# Designing a minibinder for a DNA polymerase V subunit

The target is the autoproteolytic subunit of translesion error-prone DNA polymerase V from Hymenobacter.

Target sequence: MLASLHDFISASCLPTREVPLFGCLIPAGFPSPADDHLDPAFDLTRFLFRNPASTFLARVSGDSMTGAGIHPGDLVAVDRALQPGHGSIVVAVVEGEHTIKRLQLRAGQPWLVAENSRYPPLPVSAEAGLLVWGVVTHVIHSLGGTPVFGMK

Starting binder: SLLKKEILRFMEKLDAILSRFFDSNSIKIEFPDKTIYFSIKDGYYFLIIKDGDKILEAILPKQN

Modelled complex:
Amino acid sequence: MLASLHDFISASCLPTREVPLFGCLIPAGFPSPADDHLDPAFDLTRFLFRNPASTFLARVSGDSMTGAGIHPGDLVAVDRALQPGHGSIVVAVVEGEHTIKRLQLRAGQPWLVAENSRYPPLPVSAEAGLLVWGVVTHVIHSLGGTPVFGMK
Amino acid sequence: SLLKKEILRFMEKLDAILSRFFDSNSIKIEFPDKTIYFSIKDGYYFLIIKDGDKILEAILPKQN
Repeated sequence: MLASLHDFISASCLPTREVPLFGCLIPAGFPSPADDHLDPAFDLTRFLFRNPASTFLARVSGDSMTGAGIHPGDLVAVDRALQPGHGSIVVAVVEGEHTIKRLQLRAGQPWLVAENSRYPPLPVSAEAGLLVWGVVTHVIHSLGGTPVFGMK
Repeated sequence: SLLKKEILRFMEKLDAILSRFFDSNSIKIEFPDKTIYFSIKDGYYFLIIKDGDKILEAILPKQN
């Protein structure tokens, strides 16, 4: 089944809570919590969402992007303000469906390519055009009930 | 500290994603250039961020 997206939510609608901090390991190479040395604009959430107001989370169905590490049941973050280019993983609207593909520019001609060899590449006709809804920035996978520190 | 406060705020956002979209208590977030692991166990948040050669590890208690 071609990979498509459902259950969209804006990244800006996710709750943010402030809570008291206890114990924290800060390894070498990351910004030090030597309190007053951090830029007030330092923001770890930029690791997650560069542009929260233009970013949506959506659930993946279908398996046409498994070669890119995007599997059924995953979430993808999609930024609607990013300009797609050659090699971008994009969300295109095809026949009313939000579909995930890799955009390839072949001699200036756009192609929508699945990351699964069972699905042939799809040329974008000049008459139909290409509606890119957004650019996929990252993938979120469930690891089940095993905590990352407890896996050893 | 400001960094601890920022880390906890980040973990709360990850908690919201985990709680809303998954039946599990662990997630992996893959970017082209970094990976984030996050889990909740026994009232604690566990976070690992791998960004090239840089690794951040944090364990903070989950509050009400």

The structures and binding effects described here may be plausible, but all are computed rather than measured.

## The binder's helix and neighboring sheet

Assuming a K4P version of the binder were built, would it bind the target better than the starting sequence?

Probably not; they are predicted to be about even. Lys4, early in the binder's helix, rests against the target's Leu21 and Cys24, whereas proline finds no lasting partner. Those contacts seem dispensable, and the starting binder remains the parent sequence.

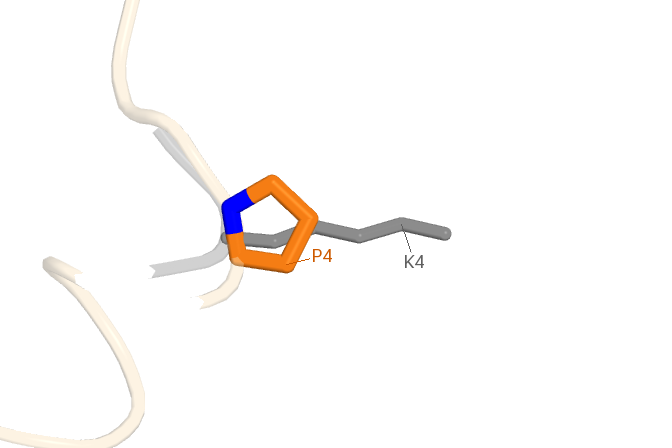
K4P, with the old binder overlaid on the new pose, shows the old side chain in gray and the new in orange, with no target residue (blue in these close-ups) near enough to draw. The close-ups each come from a single predicted structure, whose polar contacts are dashed; the text goes by what most predictions agree on, which may be fewer bonds.

Will the target be bound less tightly after E30R/F46H?

No, more tightly, the prediction says. On the binder's first strand, Arg30 keeps glutamate's backbone pairing with target Val139. It gives up packing against target His141 but hydrogen-bonds to the backbone of target Ala68 and Gly69, a role suited to arginine's long reach. His46, on the third strand, touches target Phe149 just as phenylalanine does. The new bonds may explain the gain, though neither mutation is tested alone. Both enter the parent sequence.

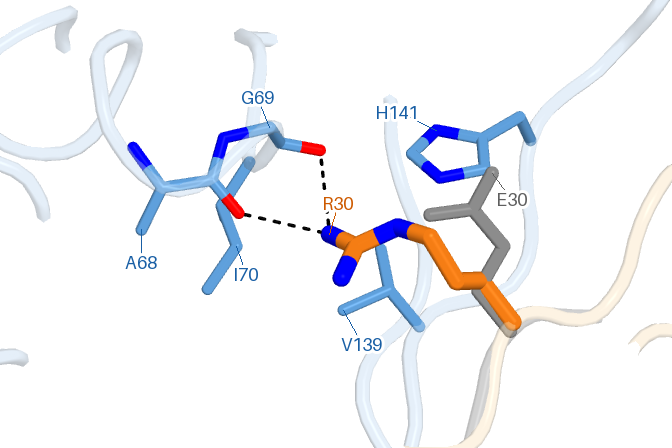
E30R is shown with target Ala68, Gly69, Val139 and His141.

Would K13Y/K28E be a gain or a loss for binding to the target?

A predicted gain. In the binder's helix, Lys13 hydrogen-bonds to the backbone of target Leu14 and Pro15, while Tyr13 instead lays its ring against the target's hydrophobic Leu14, Leu48 and Phe49. On the first strand, Glu28 keeps lysine's backbone pairing with target His141 and adds another hydrogen bond to that residue. Either could help, and both are carried forward.

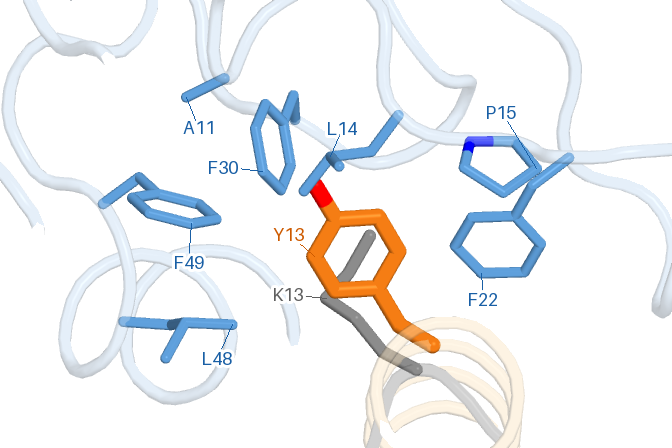
K13Y is shown with target Leu14, Pro15, Leu48 and Phe49.

If the reversal Y13K were built, would it outdo the parent sequence?

Probably not; it is expected to fall short. The binder's Lys13 regains a hydrogen bond to the backbone of target Pro15 but loses tyrosine's packing against target Leu14, Leu48 and Phe49. Because Glu28 stays, this candidate isolates position 13 and suggests that covering the hydrophobic patch is worth more than the polar bond. Tyr13 is kept.

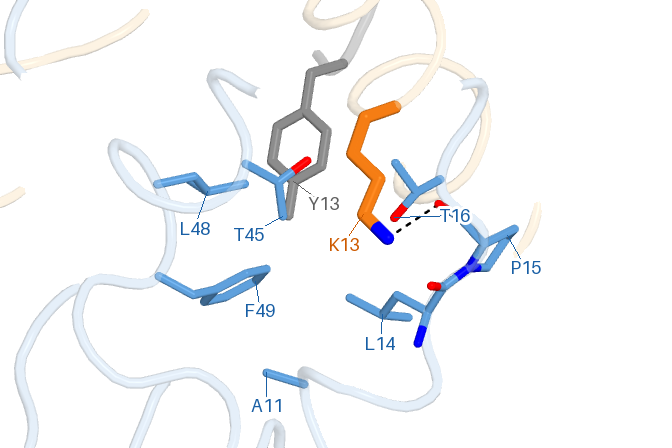
Y13K is shown with target Leu14, Pro15, Leu48 and Phe49.

## The helix, loop and strand edges

Will F10Y/F21Q loosen the binder's hold on the target?

Yes, the modelled hold is much looser. In the binder's helix, Tyr10 keeps phenylalanine's contact with target Leu44 but loses Thr45. At the helix's end, Gln21 gains a hydrogen bond to target Arg59 and still touches Leu75, but gives up the ring's packing against target Ile9 and Leu14. The binder also shifts. Added polarity at two hydrophobic contacts may be responsible, and neither mutation is kept.

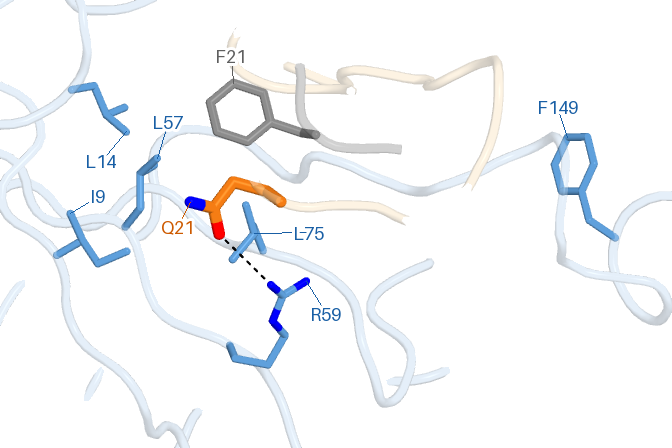
F21Q is shown with target Ile9, Leu14, Arg59 and Leu75.

Would L14T/R30V help or hurt binding?

It is predicted to hurt badly, and the candidate has no reliable placement on the target. In the parent sequence, the binder's Leu14 only grazes target Leu48, while its Arg30 bonds to the backbone of target Ala68 and Gly69. Valine cannot make those side-chain bonds, and threonine could weaken the helix. Both explanations are conjecture, and the pair is dropped.

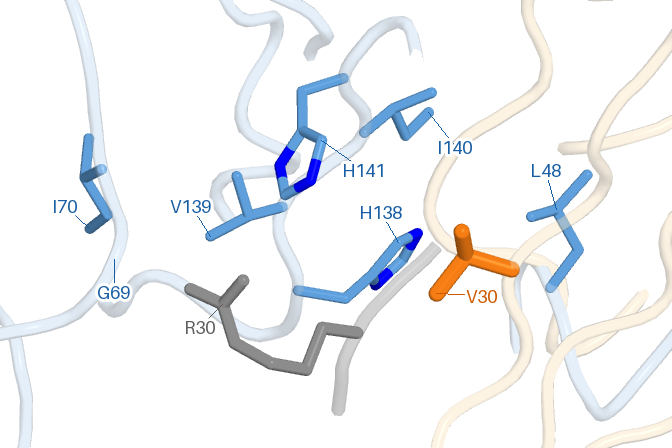
R30V, overlaid on the earlier design's pose, is shown with target Gly69, Ile70, Val139 and His141.

Suppose Y13F/K34F were made: would it beat the parent sequence?

Probably not; it is predicted to fall far short. The binder's Phe13 keeps tyrosine's partners and adds target Thr45. On the second strand, Phe34 touches target Phe47 as lysine does, and also Phe30. However, the binder shifts and its Ile49 loses target Phe47. The extra contacts do not explain so large a loss, and the parent sequence stands.

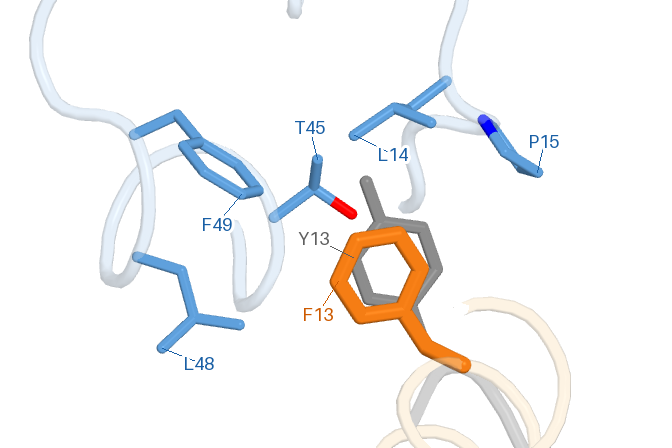
Y13F, with the old binder overlaid on the new pose, is shown with target Leu14, Thr45, Leu48 and Phe49.

Will the target be held less tightly after D23L/K34H?

Yes, far less tightly in the prediction. Asp23, in the loop after the binder's helix, touches target Val148, whereas leucine has no stable contact. His34 keeps lysine's packing against target Phe47 and adds a hydrogen bond to its backbone, but the binder moves. Both candidates that replace Lys34 fare badly, which hints that it matters, although each carries another mutation. This pair is discarded.

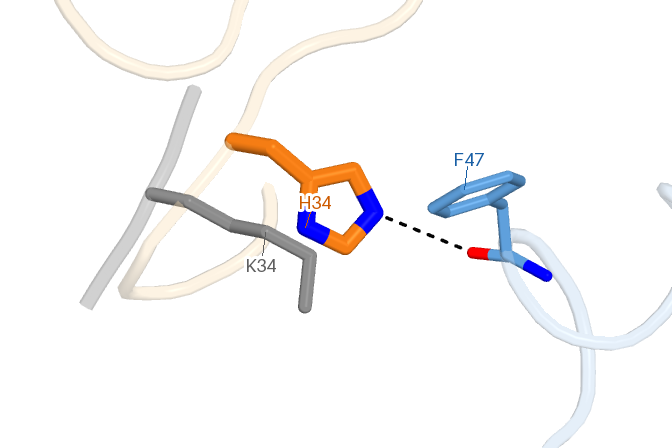
K34H is shown beside target Phe47.

## The first strand and the helix beside it

Would E28Y/F31L be a gain or a loss at the interface?

A large predicted loss of binding. The binder's Tyr28 preserves the backbone pairing with target His141 but lacks glutamate's extra hydrogen bond. Further along the strand, Phe31 touches target Phe47, Leu48 and His138, while the smaller leucine reaches only His138, and the binder settles differently. Either mutation could be costly, and neither is retained.

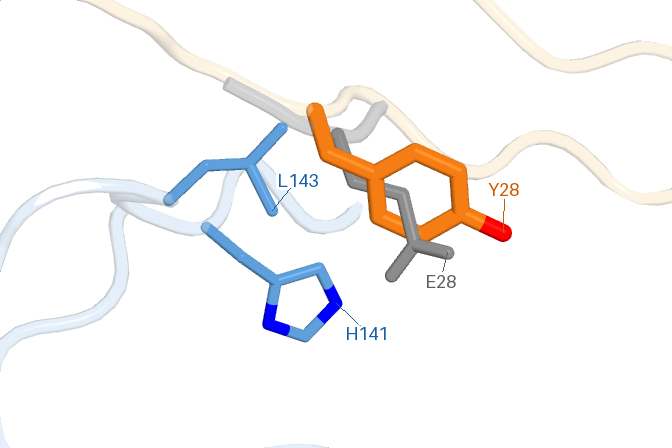
E28Y is shown with target His141 and Leu143.

Assuming E28D/F31M were built, would it bind better than the parent sequence?

Probably not; the two are computed to be roughly even. The binder's shorter Asp28 also lacks the extra bond to target His141, Met31 also reaches only target His138, and the pose again shifts. These losses resemble those of E28Y/F31L, so they cannot alone explain that result. Keeping the negative charge at 28, or methionine's flexibility at 31, may soften the change. The parent sequence stays.

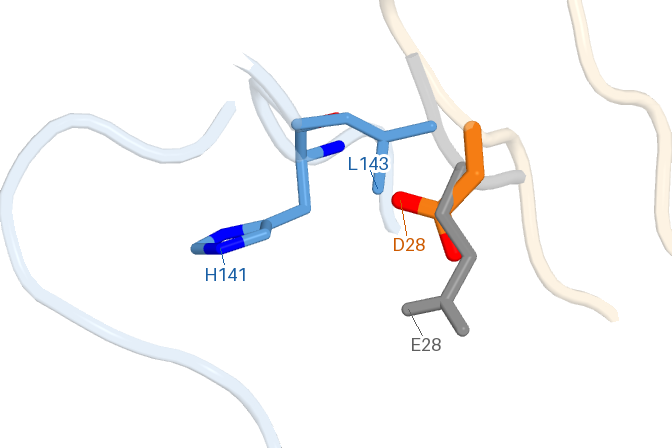
E28D is shown with target His141 and Leu143.

Will binding be weaker after E12A/Y13F?

Yes, it is expected to weaken. Neither glutamate nor alanine at position 12 of the binder's helix has a lasting target contact. Phe13 keeps target Leu48 and adds Thr45, but loses Leu14 and Phe49. Both Y13F candidates do worse, so tyrosine's hydroxyl may matter, though that mutation is never isolated. The pair is set aside.

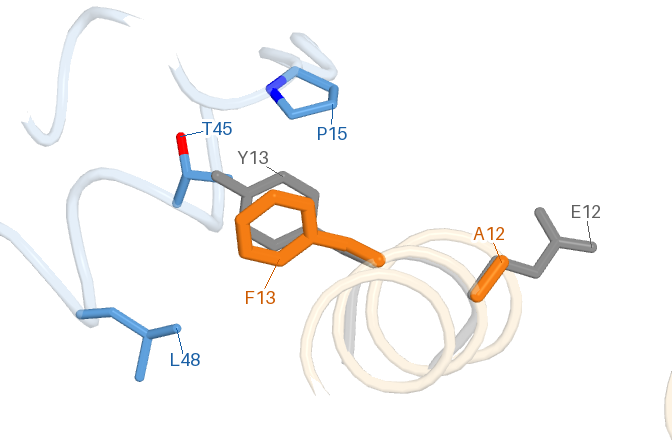
Y13F and E12A, with the old binder overlaid on the new pose, are shown with target Pro15, Thr45 and Leu48.

Would E12L/F31L add to binding or take away from it?

It takes away a great deal, according to the prediction. The binder's Leu12 gains contacts with target Arg17 and Val19, while Leu31 keeps target Leu48 and His138 but loses Phe47. Both candidates containing F31L suffer heavily, suggesting that branched leucine fits this site poorly, though its partner mutations could contribute. Glu12 and Phe31 remain.

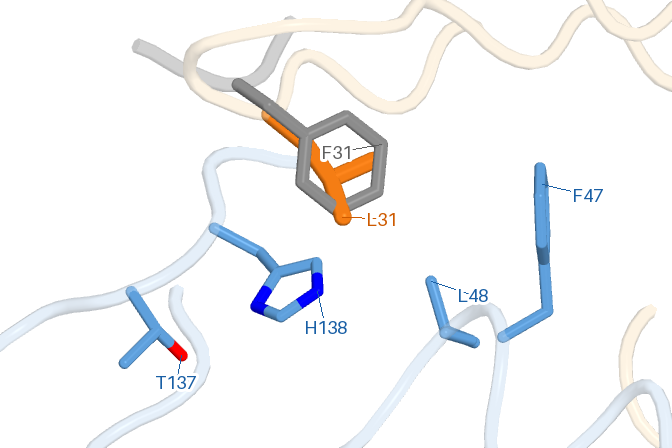
F31L is shown with target Phe47, Leu48 and His138.

If I27Y were built, would it surpass the parent sequence at binding the target?

Most likely, yes, and by a wide predicted margin. On the binder's first strand, Ile27 lies against target Ile140 and His141, whereas Tyr27 only brushes target His141, Ser142 and Leu143. The binder shifts, bringing its Leu18 onto target Ile140, while its Tyr13 loses target Leu14. Tyrosine's own light contacts hardly explain the gain, so its bulk may act by reseating the helix. I27Y joins the parent sequence.

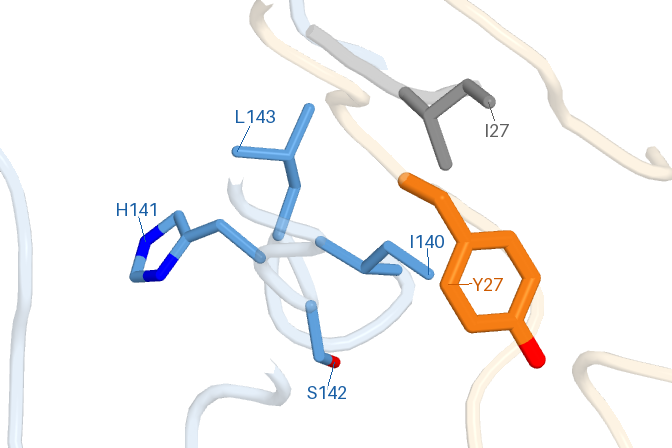
I27Y is shown with target Ile140, His141, Ser142 and Leu143.

## Along the helix and out to the sheet

Will the target be bound less tightly after F21Q alone?

Yes, less tightly in the model. The binder's Phe21 now sits among target Ile9, Leu57 and Leu75. Glutamine keeps Leu75 and the bond from its own backbone to target Arg59, and adds another bond to Arg59, but loses Ile9 and Leu57. The polar gain apparently cannot repay the lost hydrophobic packing, so Phe21 stays.

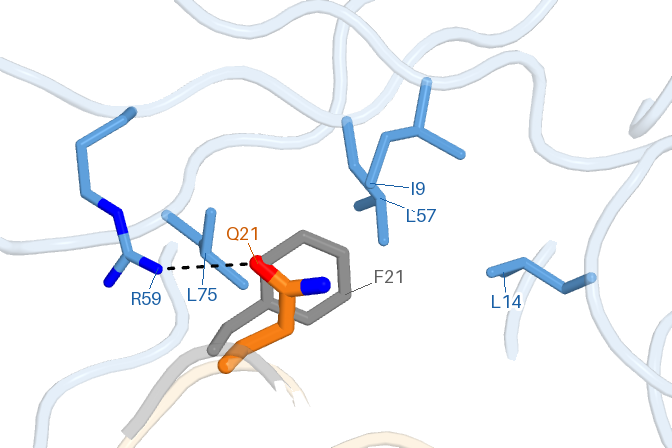
F21Q is shown with target Ile9, Leu57, Arg59 and Leu75.

Would E6Y/K41I be a gain or a loss for binding?

Neither one, the prediction suggests. Early in the binder's helix, Tyr6 exchanges glutamate's contact with target Phe22 for one with Leu21. On the second strand, Ile41 reaches target Pro147, where lysine has no regular partner. These peripheral contacts seem to count for little, and neither mutation is adopted.

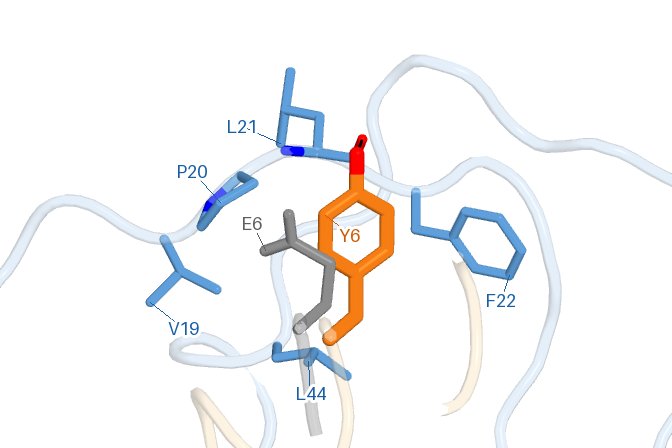
E6Y is shown with target Val19, Pro20, Leu21 and Phe22.

Were F21Y/E28R built, would it bind better than the parent sequence?

Probably not; it is predicted to fall short. The binder's Tyr21 keeps target Ile9 and Leu75 but loses Leu57, perhaps because a hydroxyl suits this hydrophobic site poorly. Arg28 preserves the backbone pairing and packs against target His141, but restores a positive charge, as in the starting binder. The cost cannot be divided between them, and both are dropped.

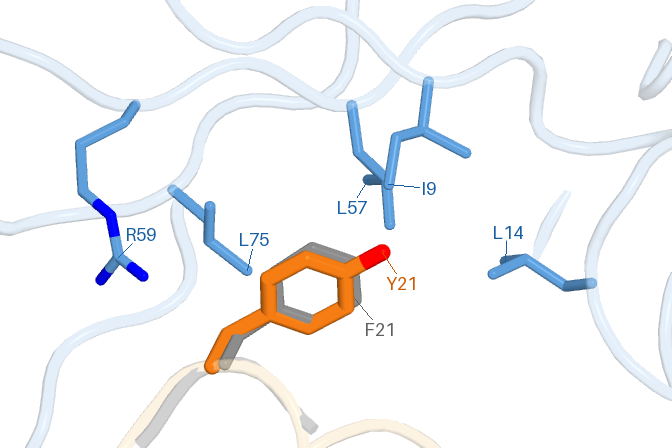
F21Y is shown with target Ile9, Leu57, Arg59 and Leu75.

Will R9K/K41I leave the target less tightly bound?

No, it is predicted to be bound about equally tightly. In the binder's helix, Arg9 lies near the similarly charged target Arg17, while Lys9 rests against target Val19 instead. Ile41 gains target Pro147 and Phe149, but the binder shifts and its Ile29 loses target Leu48. These changes may offset each other, and the parent sequence is unchanged.

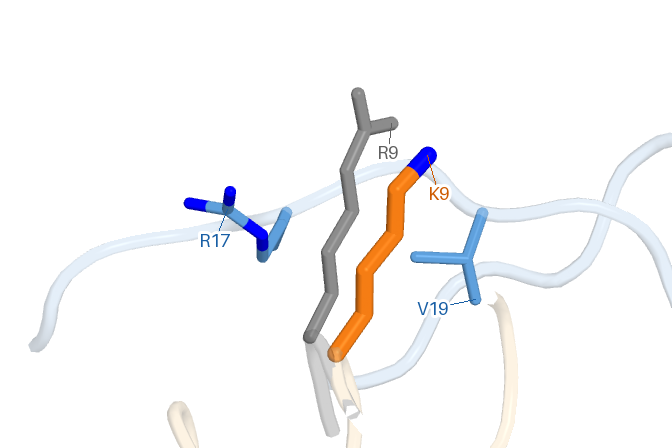
R9K is shown with target Arg17 and Val19.

## The whole interface

The best design carries K13Y/I27Y/K28E/E30R/F46H. It is predicted to bind far better than the starting binder, and its interface is modelled with confidence.

Its sequence is: SLLKKEILRFMEYLDAILSRFFDSNSYEIRFPDKTIYFSIKDGYYHLIIKDGDKILEAILPKQN

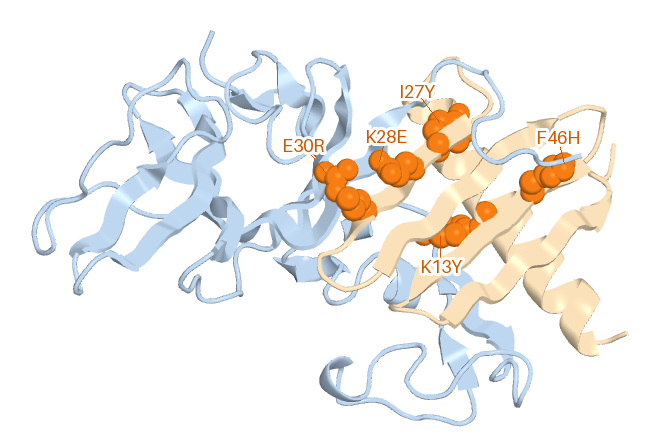
The final complex shows the target in pale blue and the binder in pale orange, with side chains that differ from the start as orange spheres.

What does this target want from a binder?

The predictions favor a strand that pairs its backbone with the target's, through binder positions 26, 28 and 30 opposite target Leu143, His141 and Val139. Along it, they favor tyrosine at 27 and, less certainly, an acidic residue at 28 and arginine at 30, reaching the backbone of target Ala68 and Gly69.

They also favor hydrophobic cover on both sides of that pairing. The binder's Tyr13, Leu14, Ile29 and Phe31 gather around target Leu48, with methionine apparently tolerable at 31. The binder's Phe21 covers target Ile9, Leu57 and Leu75, while its Leu18 and Phe22 meet target Ile140.

The predictions disfavor lysine at binder position 13 and glutamine at 21, both of which trade packing for a hydrogen bond. Evidence from paired mutations also cautions against Phe13, Tyr21, Leu31 and replacing Arg30 or Lys34. The substitutions tried at binder positions 4, 6, 9 and 41 make little predicted difference, even when they add contacts.